# Interface substitutions in a nanobody against a Penicillium AIG2-like protein

The target was a gamma-glutamylcyclotransferase AIG2-like domain-containing protein from Penicillium, possibly a single domain of it. The binding site lay mainly on its strands and included a loop. Every structure and binding outcome described here was computed rather than measured.

Target sequence: MEAKSWYPYDFQQALQNSINETDVDWFLNRPDRAPCFLYGASMLPTVLKHHVGLGQSHNIHSTMTQATLFGYQLYEFTESNIPAIIKSPSPKSTVEGLLVFNLDATQRRDLYEIEAGLMHLTPVQVQILQKTQSNTHNFRMVDAGTFTWTSRNCIGLSLVPASVWSVDGFLESPLYRHISSSQHRCDLAEPQLPARDFSYYPADTKQQGDVDLMVRQYGSVHSIEADEPEWF

Starting nanobody sequence: QVQLQESGGGLVQAGGSLRLSCAASGSTDSILATGWYRQAPGKEREQVAGINLAGITYYADSVKGRFTISRDNDTVYLQMNSLKPEDTAVYYCAALTRTSSSTSGSTDYWGQGTQVTVSS

Folding the sequences together gives this model.
Amino acid sequence: MEAKSWYPYDFQQALQNSINETDVDWFLNRPDRAPCFLYGASMLPTVLKHHVGLGQSHNIHSTMTQATLFGYQLYEFTESNIPAIIKSPSPKSTVEGLLVFNLDATQRRDLYEIEAGLMHLTPVQVQILQKTQSNTHNFRMVDAGTFTWTSRNCIGLSLVPASVWSVDGFLESPLYRHISSSQHRCDLAEPQLPARDFSYYPADTKQQGDVDLMVRQYGSVHSIEADEPEWF
Amino acid sequence: QVQLQESGGGLVQAGGSLRLSCAASGSTDSILATGWYRQAPGKEREQVAGINLAGITYYADSVKGRFTISRDNDTVYLQMNSLKPEDTAVYYCAALTRTSSSTSGSTDYWGQGTQVTVSS
Repeated sequence: MEAKSWYPYDFQQALQNSINETDVDWFLNRPDRAPCFLYGASMLPTVLKHHVGLGQSHNIHSTMTQATLFGYQLYEFTESNIPAIIKSPSPKSTVEGLLVFNLDATQRRDLYEIEAGLMHLTPVQVQILQKTQSNTHNFRMVDAGTFTWTSRNCIGLSLVPASVWSVDGFLESPLYRHISSSQHRCDLAEPQLPARDFSYYPADTKQQGDVDLMVRQYGSVHSIEADEPEWF
Repeated sequence: QVQLQESGGGLVQAGGSLRLSCAASGSTDSILATGWYRQAPGKEREQVAGINLAGITYYADSVKGRFTISRDNDTVYLQMNSLKPEDTAVYYCAALTRTSSSTSGSTDYWGQGTQVTVSS
């Protein structure tokens, strides 16, 4: 993904950021700090900060870097044009996005609840371009969590290959402008989170198992649904 | 298994051009990225350039603006322009493949190498 000169500064920085190998190792070794791969509106640093309760002055883009997910394809919901990814029969299909390091369990839970209702929390491997100790670059495979669509949660919703969704289009949208304005005006206490404008994510799906898997995988936080699936 | 075969090396005068090819065979669907490396006599092997399936590229500072990496299906090319005597080396291609759960940044498969010699 090319950093365009009219993009918000924080997004330009995230797109151009190459994290050195030692810092990647450090982020991956932090307890309860699993990286997240983001490919929709939440990959924009301003939107991500809004979703996880971070203020405008927080530098999240220094812990973000471009990433490639293989074996998936970008789709969108026909009604909302919200992007989603689906596992592709082609192992060479790619989705471009950003990998985010150093989110704590609460922040990852907040992000999950925005994606909940429609998406499945899915372990994946993504490829980043990191800086080496010799000041060159190499590709690295990194384990991460991401949000995927599966047909078993499809109730009255239709998806097509993405054609209307774009980051450029979203940056010009009233939704982005609203989120950006909220972030600028919140210069004091914790911002009142406006209604999550992804109302296309109803909470009537079977996301319980995915949240329980995440909690069991980390073993630290059990703050989700009362009923635990036994298929675990 | 993946096999990589380099071709296109040879002798060229300074300021000249060469185009290296890296042809992949075998389990090529597992290849996620391909890189070019070089090793000059008496020196350590160094990274030159790389490309992934999405077309993301990188270059060593010593070759930026002179070398161009590209991919066409299972073949990766290195176009080398404005060659200098210090570019004299054996050039290797290497592939990074899909692996289970590993976060290693290592390359998995290597070609046999092709000699590039730039005369002054």

Residues are numbered sequentially along each chain, not by an antibody scheme. The site combined the target's hydrophobic F70, L129, F139 and M141 with polar T68, Q127 and H137, acidic E96, and the loop residues P91 and K92. All substitutions were in the binder, each trial building on the running best, initially the starting nanobody.

## Trial 1: A54D

The A54D variant was predicted to be severely impaired in binding. In CDR2, A54 had rested against target E96. Aspartate hydrogen-bonded to target T94 but brought a negative charge beside E96, and binder N52 lost its hydrogen bond to target T68. Repulsion probably outweighed the new bond.

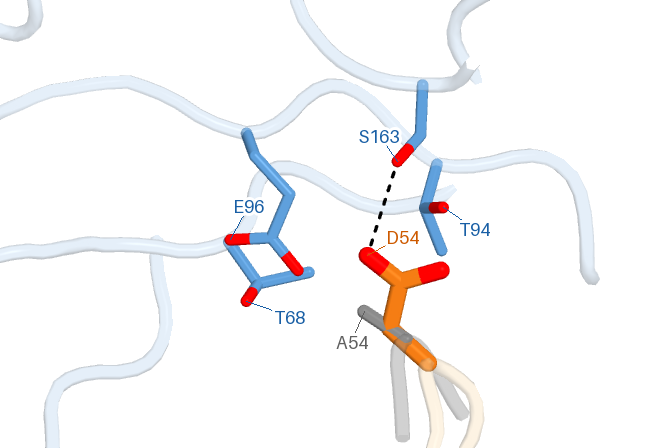
A54D near target T68, T94 and E96, with the old side chain gray, the new one orange and target residues blue. Here and below, any dashes link polar atoms that lie close in one sampled model; the text goes by what most predictions agree on, which may be fewer bonds.

## Trial 2: L53K

Carrying L53K, the binder formed a far weaker predicted interaction than the running best. L53 in CDR2 had lain against target F70 and K92. The variant could not be placed reliably, but a charged lysine plausibly suited neither the aromatic ring nor the neighbouring positive charge.

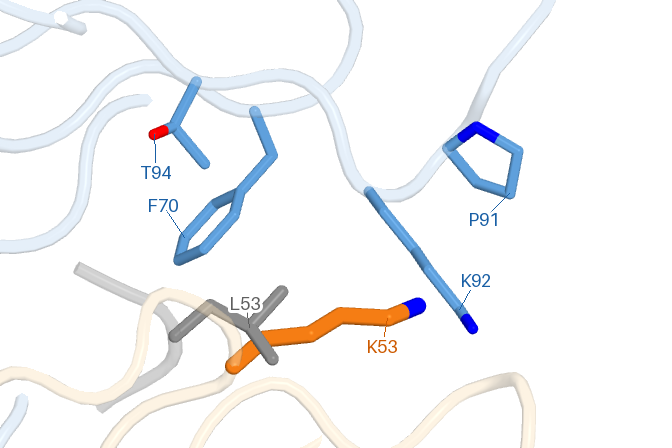
L53K with target F70, P91, K92 and T94.

## Trial 3: S102T

Recognition of the target was predicted to continue essentially unaltered after S102T. This CDR3 serine only grazed target Q125, M141 and D143, and threonine made no consistent contact, suggesting a peripheral position. Binder I56 also lost contact with target F139. The substitution was not kept.

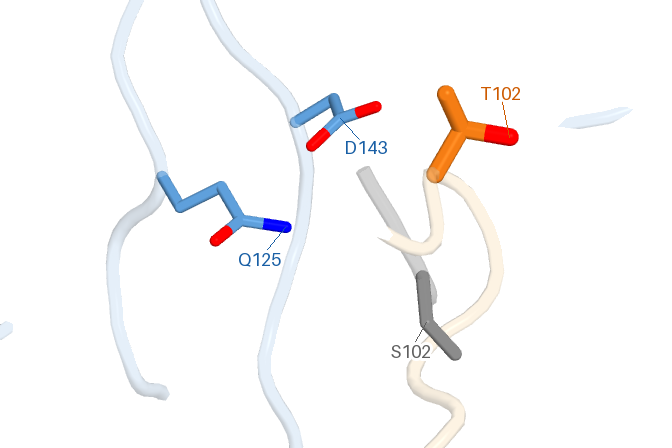
S102T with target Q125 and D143.

## Trial 4: S104D

Swapped into the running best, S104D did not appreciably alter modelled binding and was not retained. Serine in CDR3 had brushed target M141, whereas aspartate brushed Q130 and N138. The added charge apparently found no firm partner.

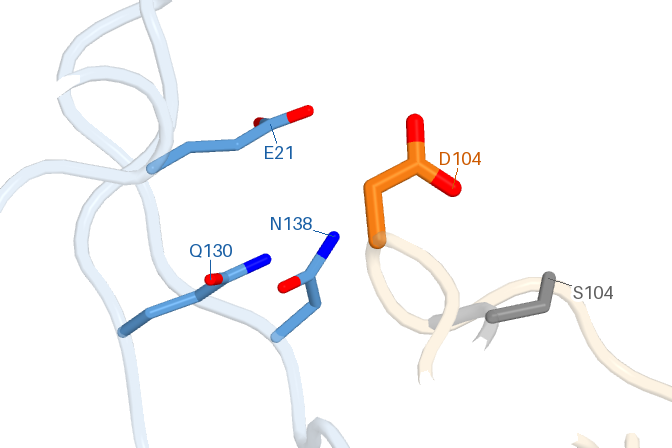
S104D near target E21, Q130 and N138, with the old binder superimposed on the new pose.

## Trial 5: A33Y + I51L + L96M

The binder bearing A33Y + I51L + L96M greatly underperformed the running best in the predictions. A33 (CDR1) and L96 (CDR3) had both contacted target F139, L96 also reached M141, and I51 (CDR2) was marginal. No dependable complex emerged. Tyrosine may have crowded the space alanine occupied, although the substitutions were not separated.

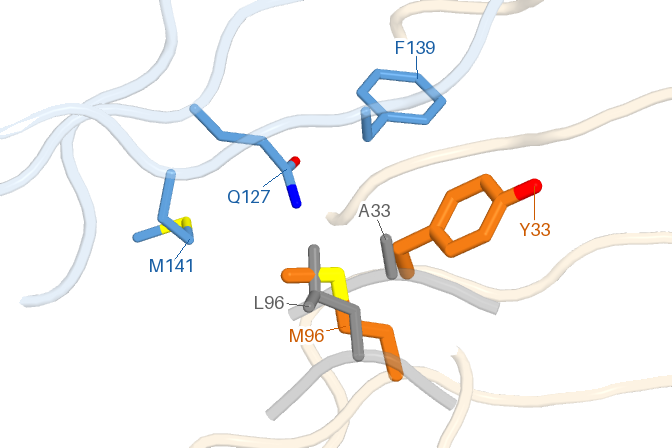
L96M and A33Y with target Q127, F139 and M141.

## Trial 6: L32V + I51L + I56E

With L32V + I51L + I56E, predicted affinity fell. V32 in CDR1 preserved leucine's contacts with target F70 and M141 and added a backbone hydrogen bond to Q127, while position 51 stayed marginal. In CDR2, E56 gave up isoleucine's contact with target F139 and approached E96, a possible source of repulsion. Binder Q47 and Y58 gained hydrogen bonds to the target backbone, but N52 lost its bond to target T68.

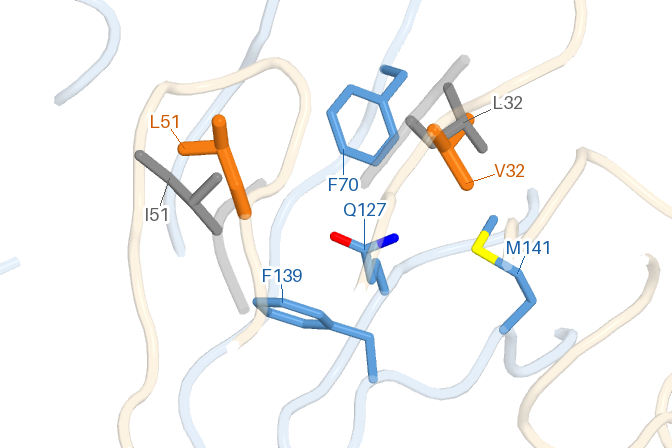
L32V and I51L with target F70, Q127, F139 and M141.

## Trial 7: R98I

In predicted binding, the R98I variant was impaired. R98 in CDR3 had hydrogen-bonded to the backbone of target P91, which an isoleucine side chain cannot do, and I98 merely skimmed target Q125. Binder D29 also lost contact with P91, suggesting a looser hold on this loop.

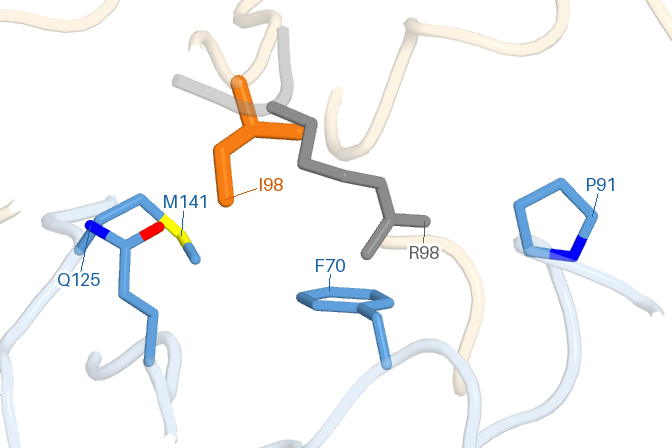
R98I with target F70, P91, Q125 and M141.

## Trial 8: G50R + I56E + Y58I

Carrying G50R + I56E + Y58I, the binder was predicted to interact far more weakly than the running best. These CDR2 positions had all bordered target F139, with Y58 also covering L129, H137 and N138. The variant had no trustworthy binding geometry. Arginine's bulk, glutamate's charge or the missing ring could each have contributed.

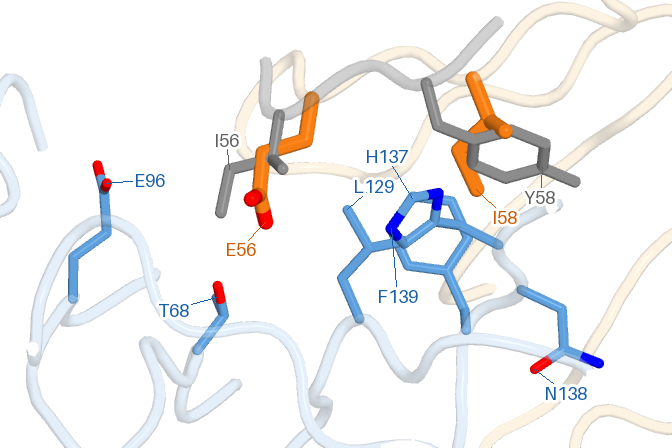
Y58I and I56E with target E96, L129, H137, N138 and F139.

## Trial 9: T28S + L53R + Y58I

Modelled recognition deteriorated sharply after T28S + L53R + Y58I. Position 28 in CDR1 lost a faint contact with target K92. R53 still lay against target F70 and K92, but now with like charges adjacent, echoing the lysine trial. I58 retained target L129, H137 and F139 but not N138, and binder D29 and R98 both released target P91. Repulsion at K92 was a plausible, though not isolated, cause.

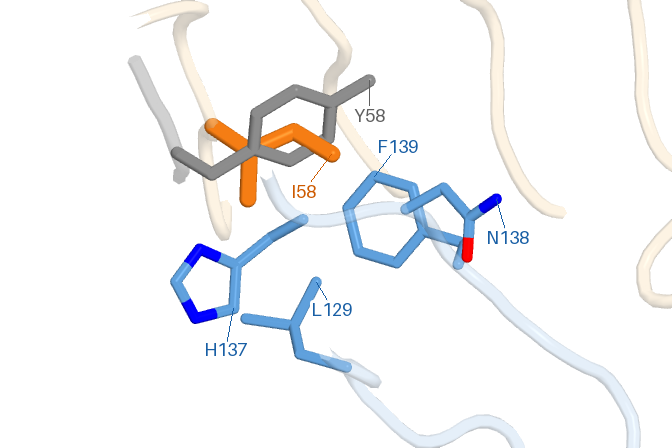
Y58I with target L129, H137, N138 and F139.

## Trial 10: Y58H

Introduced into the running best, Y58H boosted predicted binding and was carried forward. Histidine kept tyrosine's contacts with target L129, H137 and F139 and dropped N138. Isoleucine had reached the same residues, so contacts alone did not explain the gain. A compact, polar ring may have fitted this partly polar patch better.

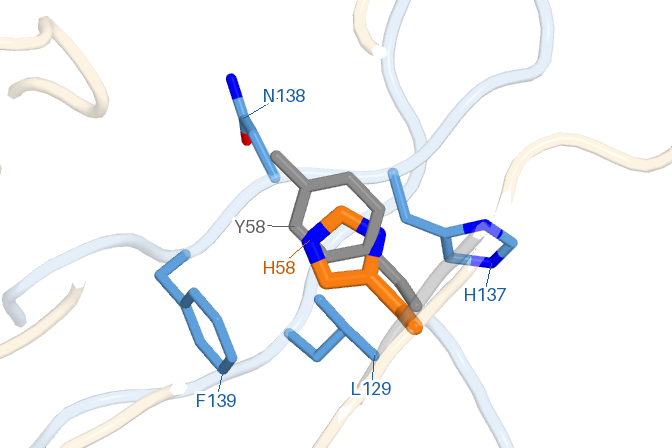
Y58H with target L129, H137, N138 and F139.

## Trial 11: S101G

The binder bearing S101G performed like the running best, now the Y58H design, in the predictions. Glycine removed a slight CDR3 contact with target M141, and binder L96 disengaged from target F139 and M141, apparently at little cost. S101 was retained.

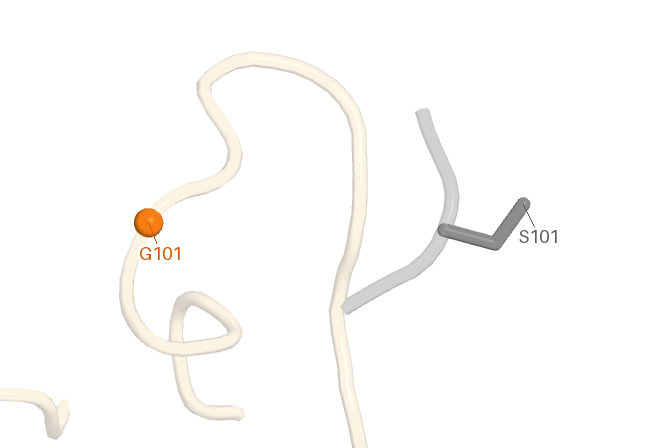
S101G, with the old binder superimposed on the new pose and no target residue close enough to draw.

## Trial 12: T103S + S104A + G105Y

With T103S + S104A + G105Y in CDR3, predicted affinity stayed about where it was. Position 103 lost its backbone hydrogen bond to target R140, position 104 remained marginal, and Y105 settled against R140 where glycine had made only glancing contacts. These changes may have offset one another or mattered little, and none was kept.

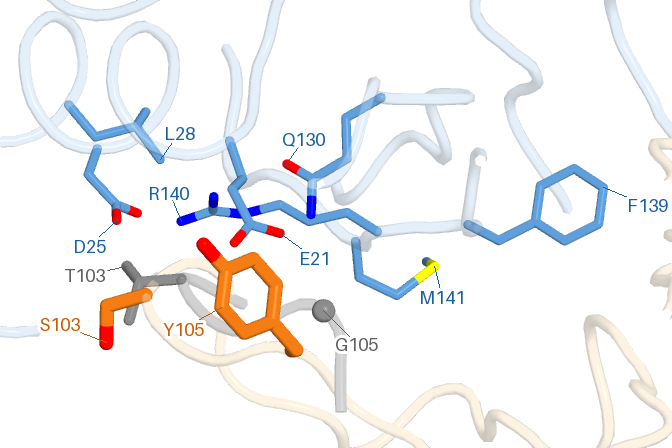
G105Y and T103S with nearby target residues including Q130, F139, R140 and M141.

## Trial 13: T103S

The T103S variant was essentially unchanged in predicted binding and was not adopted. The backbone hydrogen bond to target R140 disappeared, and serine formed no lasting contact. That bond therefore seemed dispensable even without Y105.

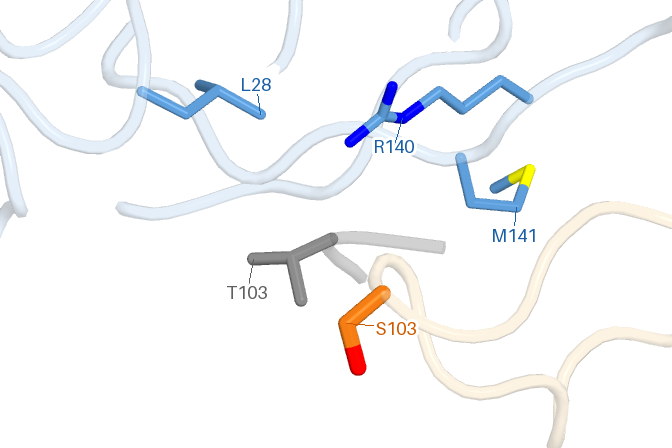
T103S with target L28, R140 and M141.

## Trial 14: I56R + T97V + S106G

Carrying I56R + T97V + S106G, the binder formed a stronger predicted interaction than the running best, and all three were kept. R56 traded isoleucine's contact with target F139 for contact with L129 and a hydrogen bond to the Q66 backbone. Its long, positive side chain plausibly suited a region where glutamate had met target E96. In CDR3, position 97 stayed uninvolved and G106 newly grazed target N138 and F139. Arginine was the likeliest contributor but was never tested alone.

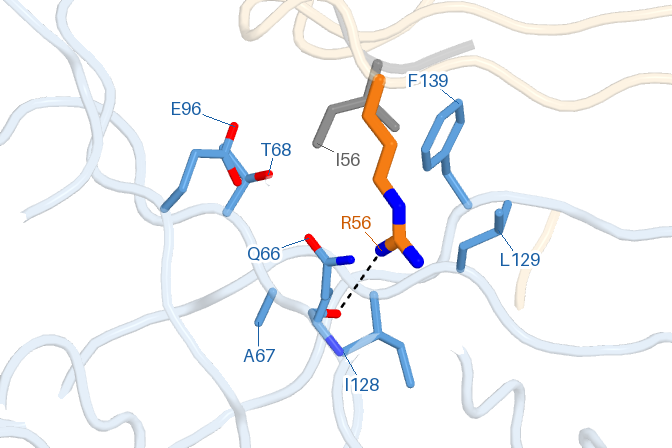
I56R with target Q66, T68, E96, L129 and F139.

## Trial 15: A33D

Recognition of the target was predicted to improve with A33D, which joined the running best. Aspartate kept alanine's contact with target F139 and added a hydrogen bond to Q127. Much shorter than the tyrosine tried earlier, it may have reached this amide without crowding. The gain came despite binder L32 losing target M141, L96 losing F139, and S102 losing a hydrogen bond to D143.

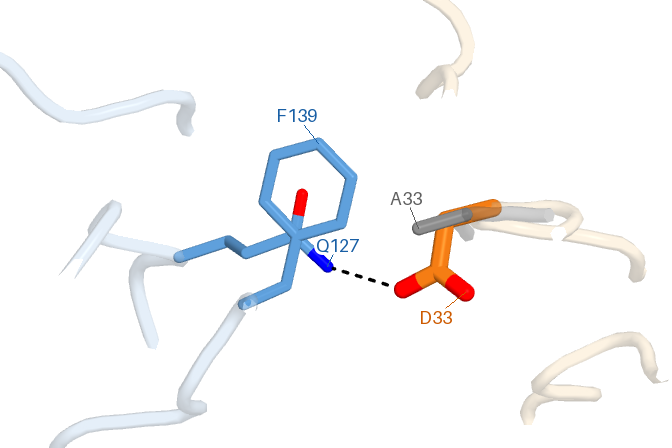
A33D with target Q127 and F139.

## Trial 16: G50Q + A54V + S102R

Swapped into the running best, G50Q + A54V + S102R severely impaired predicted binding and was discarded. G50 had sat at the edge of target F139, A54 against T94 and E96, and S102 loosely near K87. The variant's placement was too uncertain to assign contacts. All three residues grew, and crowding at 50 or 54 would fit earlier trials, but the cause remained unresolved.

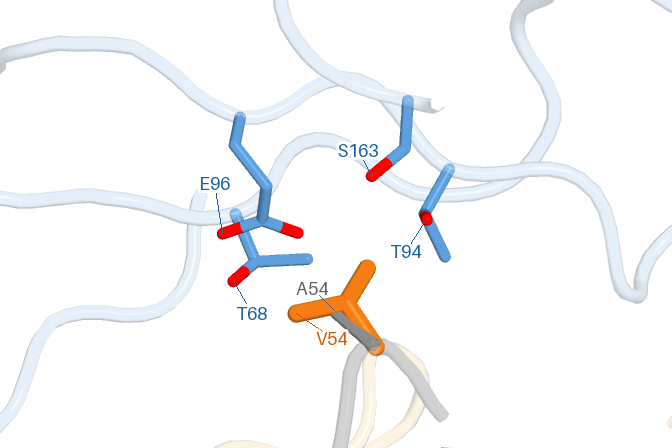
A54V near target T68, T94 and E96, with the variant superimposed on the earlier design's pose.

## The resulting design

The overall best was the design from trial 15, carrying A33D + I56R + Y58H + T97V + S106G. It had a confidently modelled interface and far better predicted binding than the starting nanobody.

Final nanobody sequence: QVQLQESGGGLVQAGGSLRLSCAASGSTDSILDTGWYRQAPGKEREQVAGINLAGRTHYADSVKGRFTISRDNDTVYLQMNSLKPEDTAVYYCAALVRTSSSTSGGTDYWGQGTQVTVSS

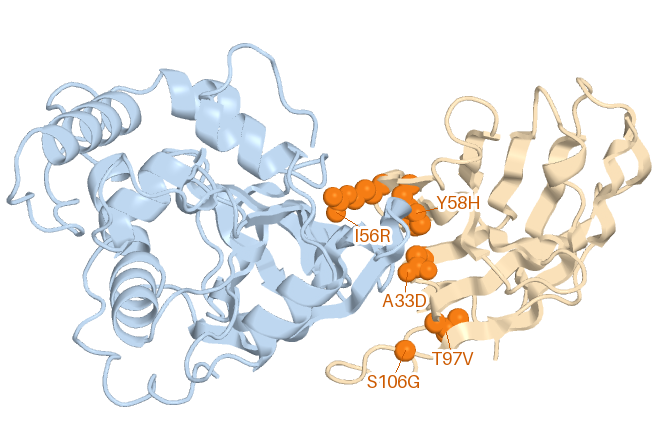
The whole final complex, with the target pale blue, the binder pale orange and side chains that differ from the start as orange spheres.

## What the target wants from a binder

The predictions favored an interface carried by CDR1 and CDR2. At its centre, binder D33 and N52 supplied short polar side chains that lay against target F139 and hydrogen-bonded to Q127, with N52 also bonding to T68. Hydrophobic L32 and L53 covered target F70, while acidic D29 and framework D74 formed salt bridges with target K92. Histidine was favored at 58 and, less certainly, arginine at 56, both contacting target L129 and bonding to the target backbone, at H137 and Q66 respectively.

The predictions disfavored positive charge at binder position 53, beside target K92, and negative charge at 54 and probably 56, beside target E96. They supported keeping R98 over isoleucine, although its bond to target P91 was not evident in the final model. Small residues appeared safest at 50 and 54, as did avoiding a large aromatic at 33, though this rested largely on combined substitutions. CDR3 positions 101 to 105 tolerated most substitutions tried but offered no predicted gain.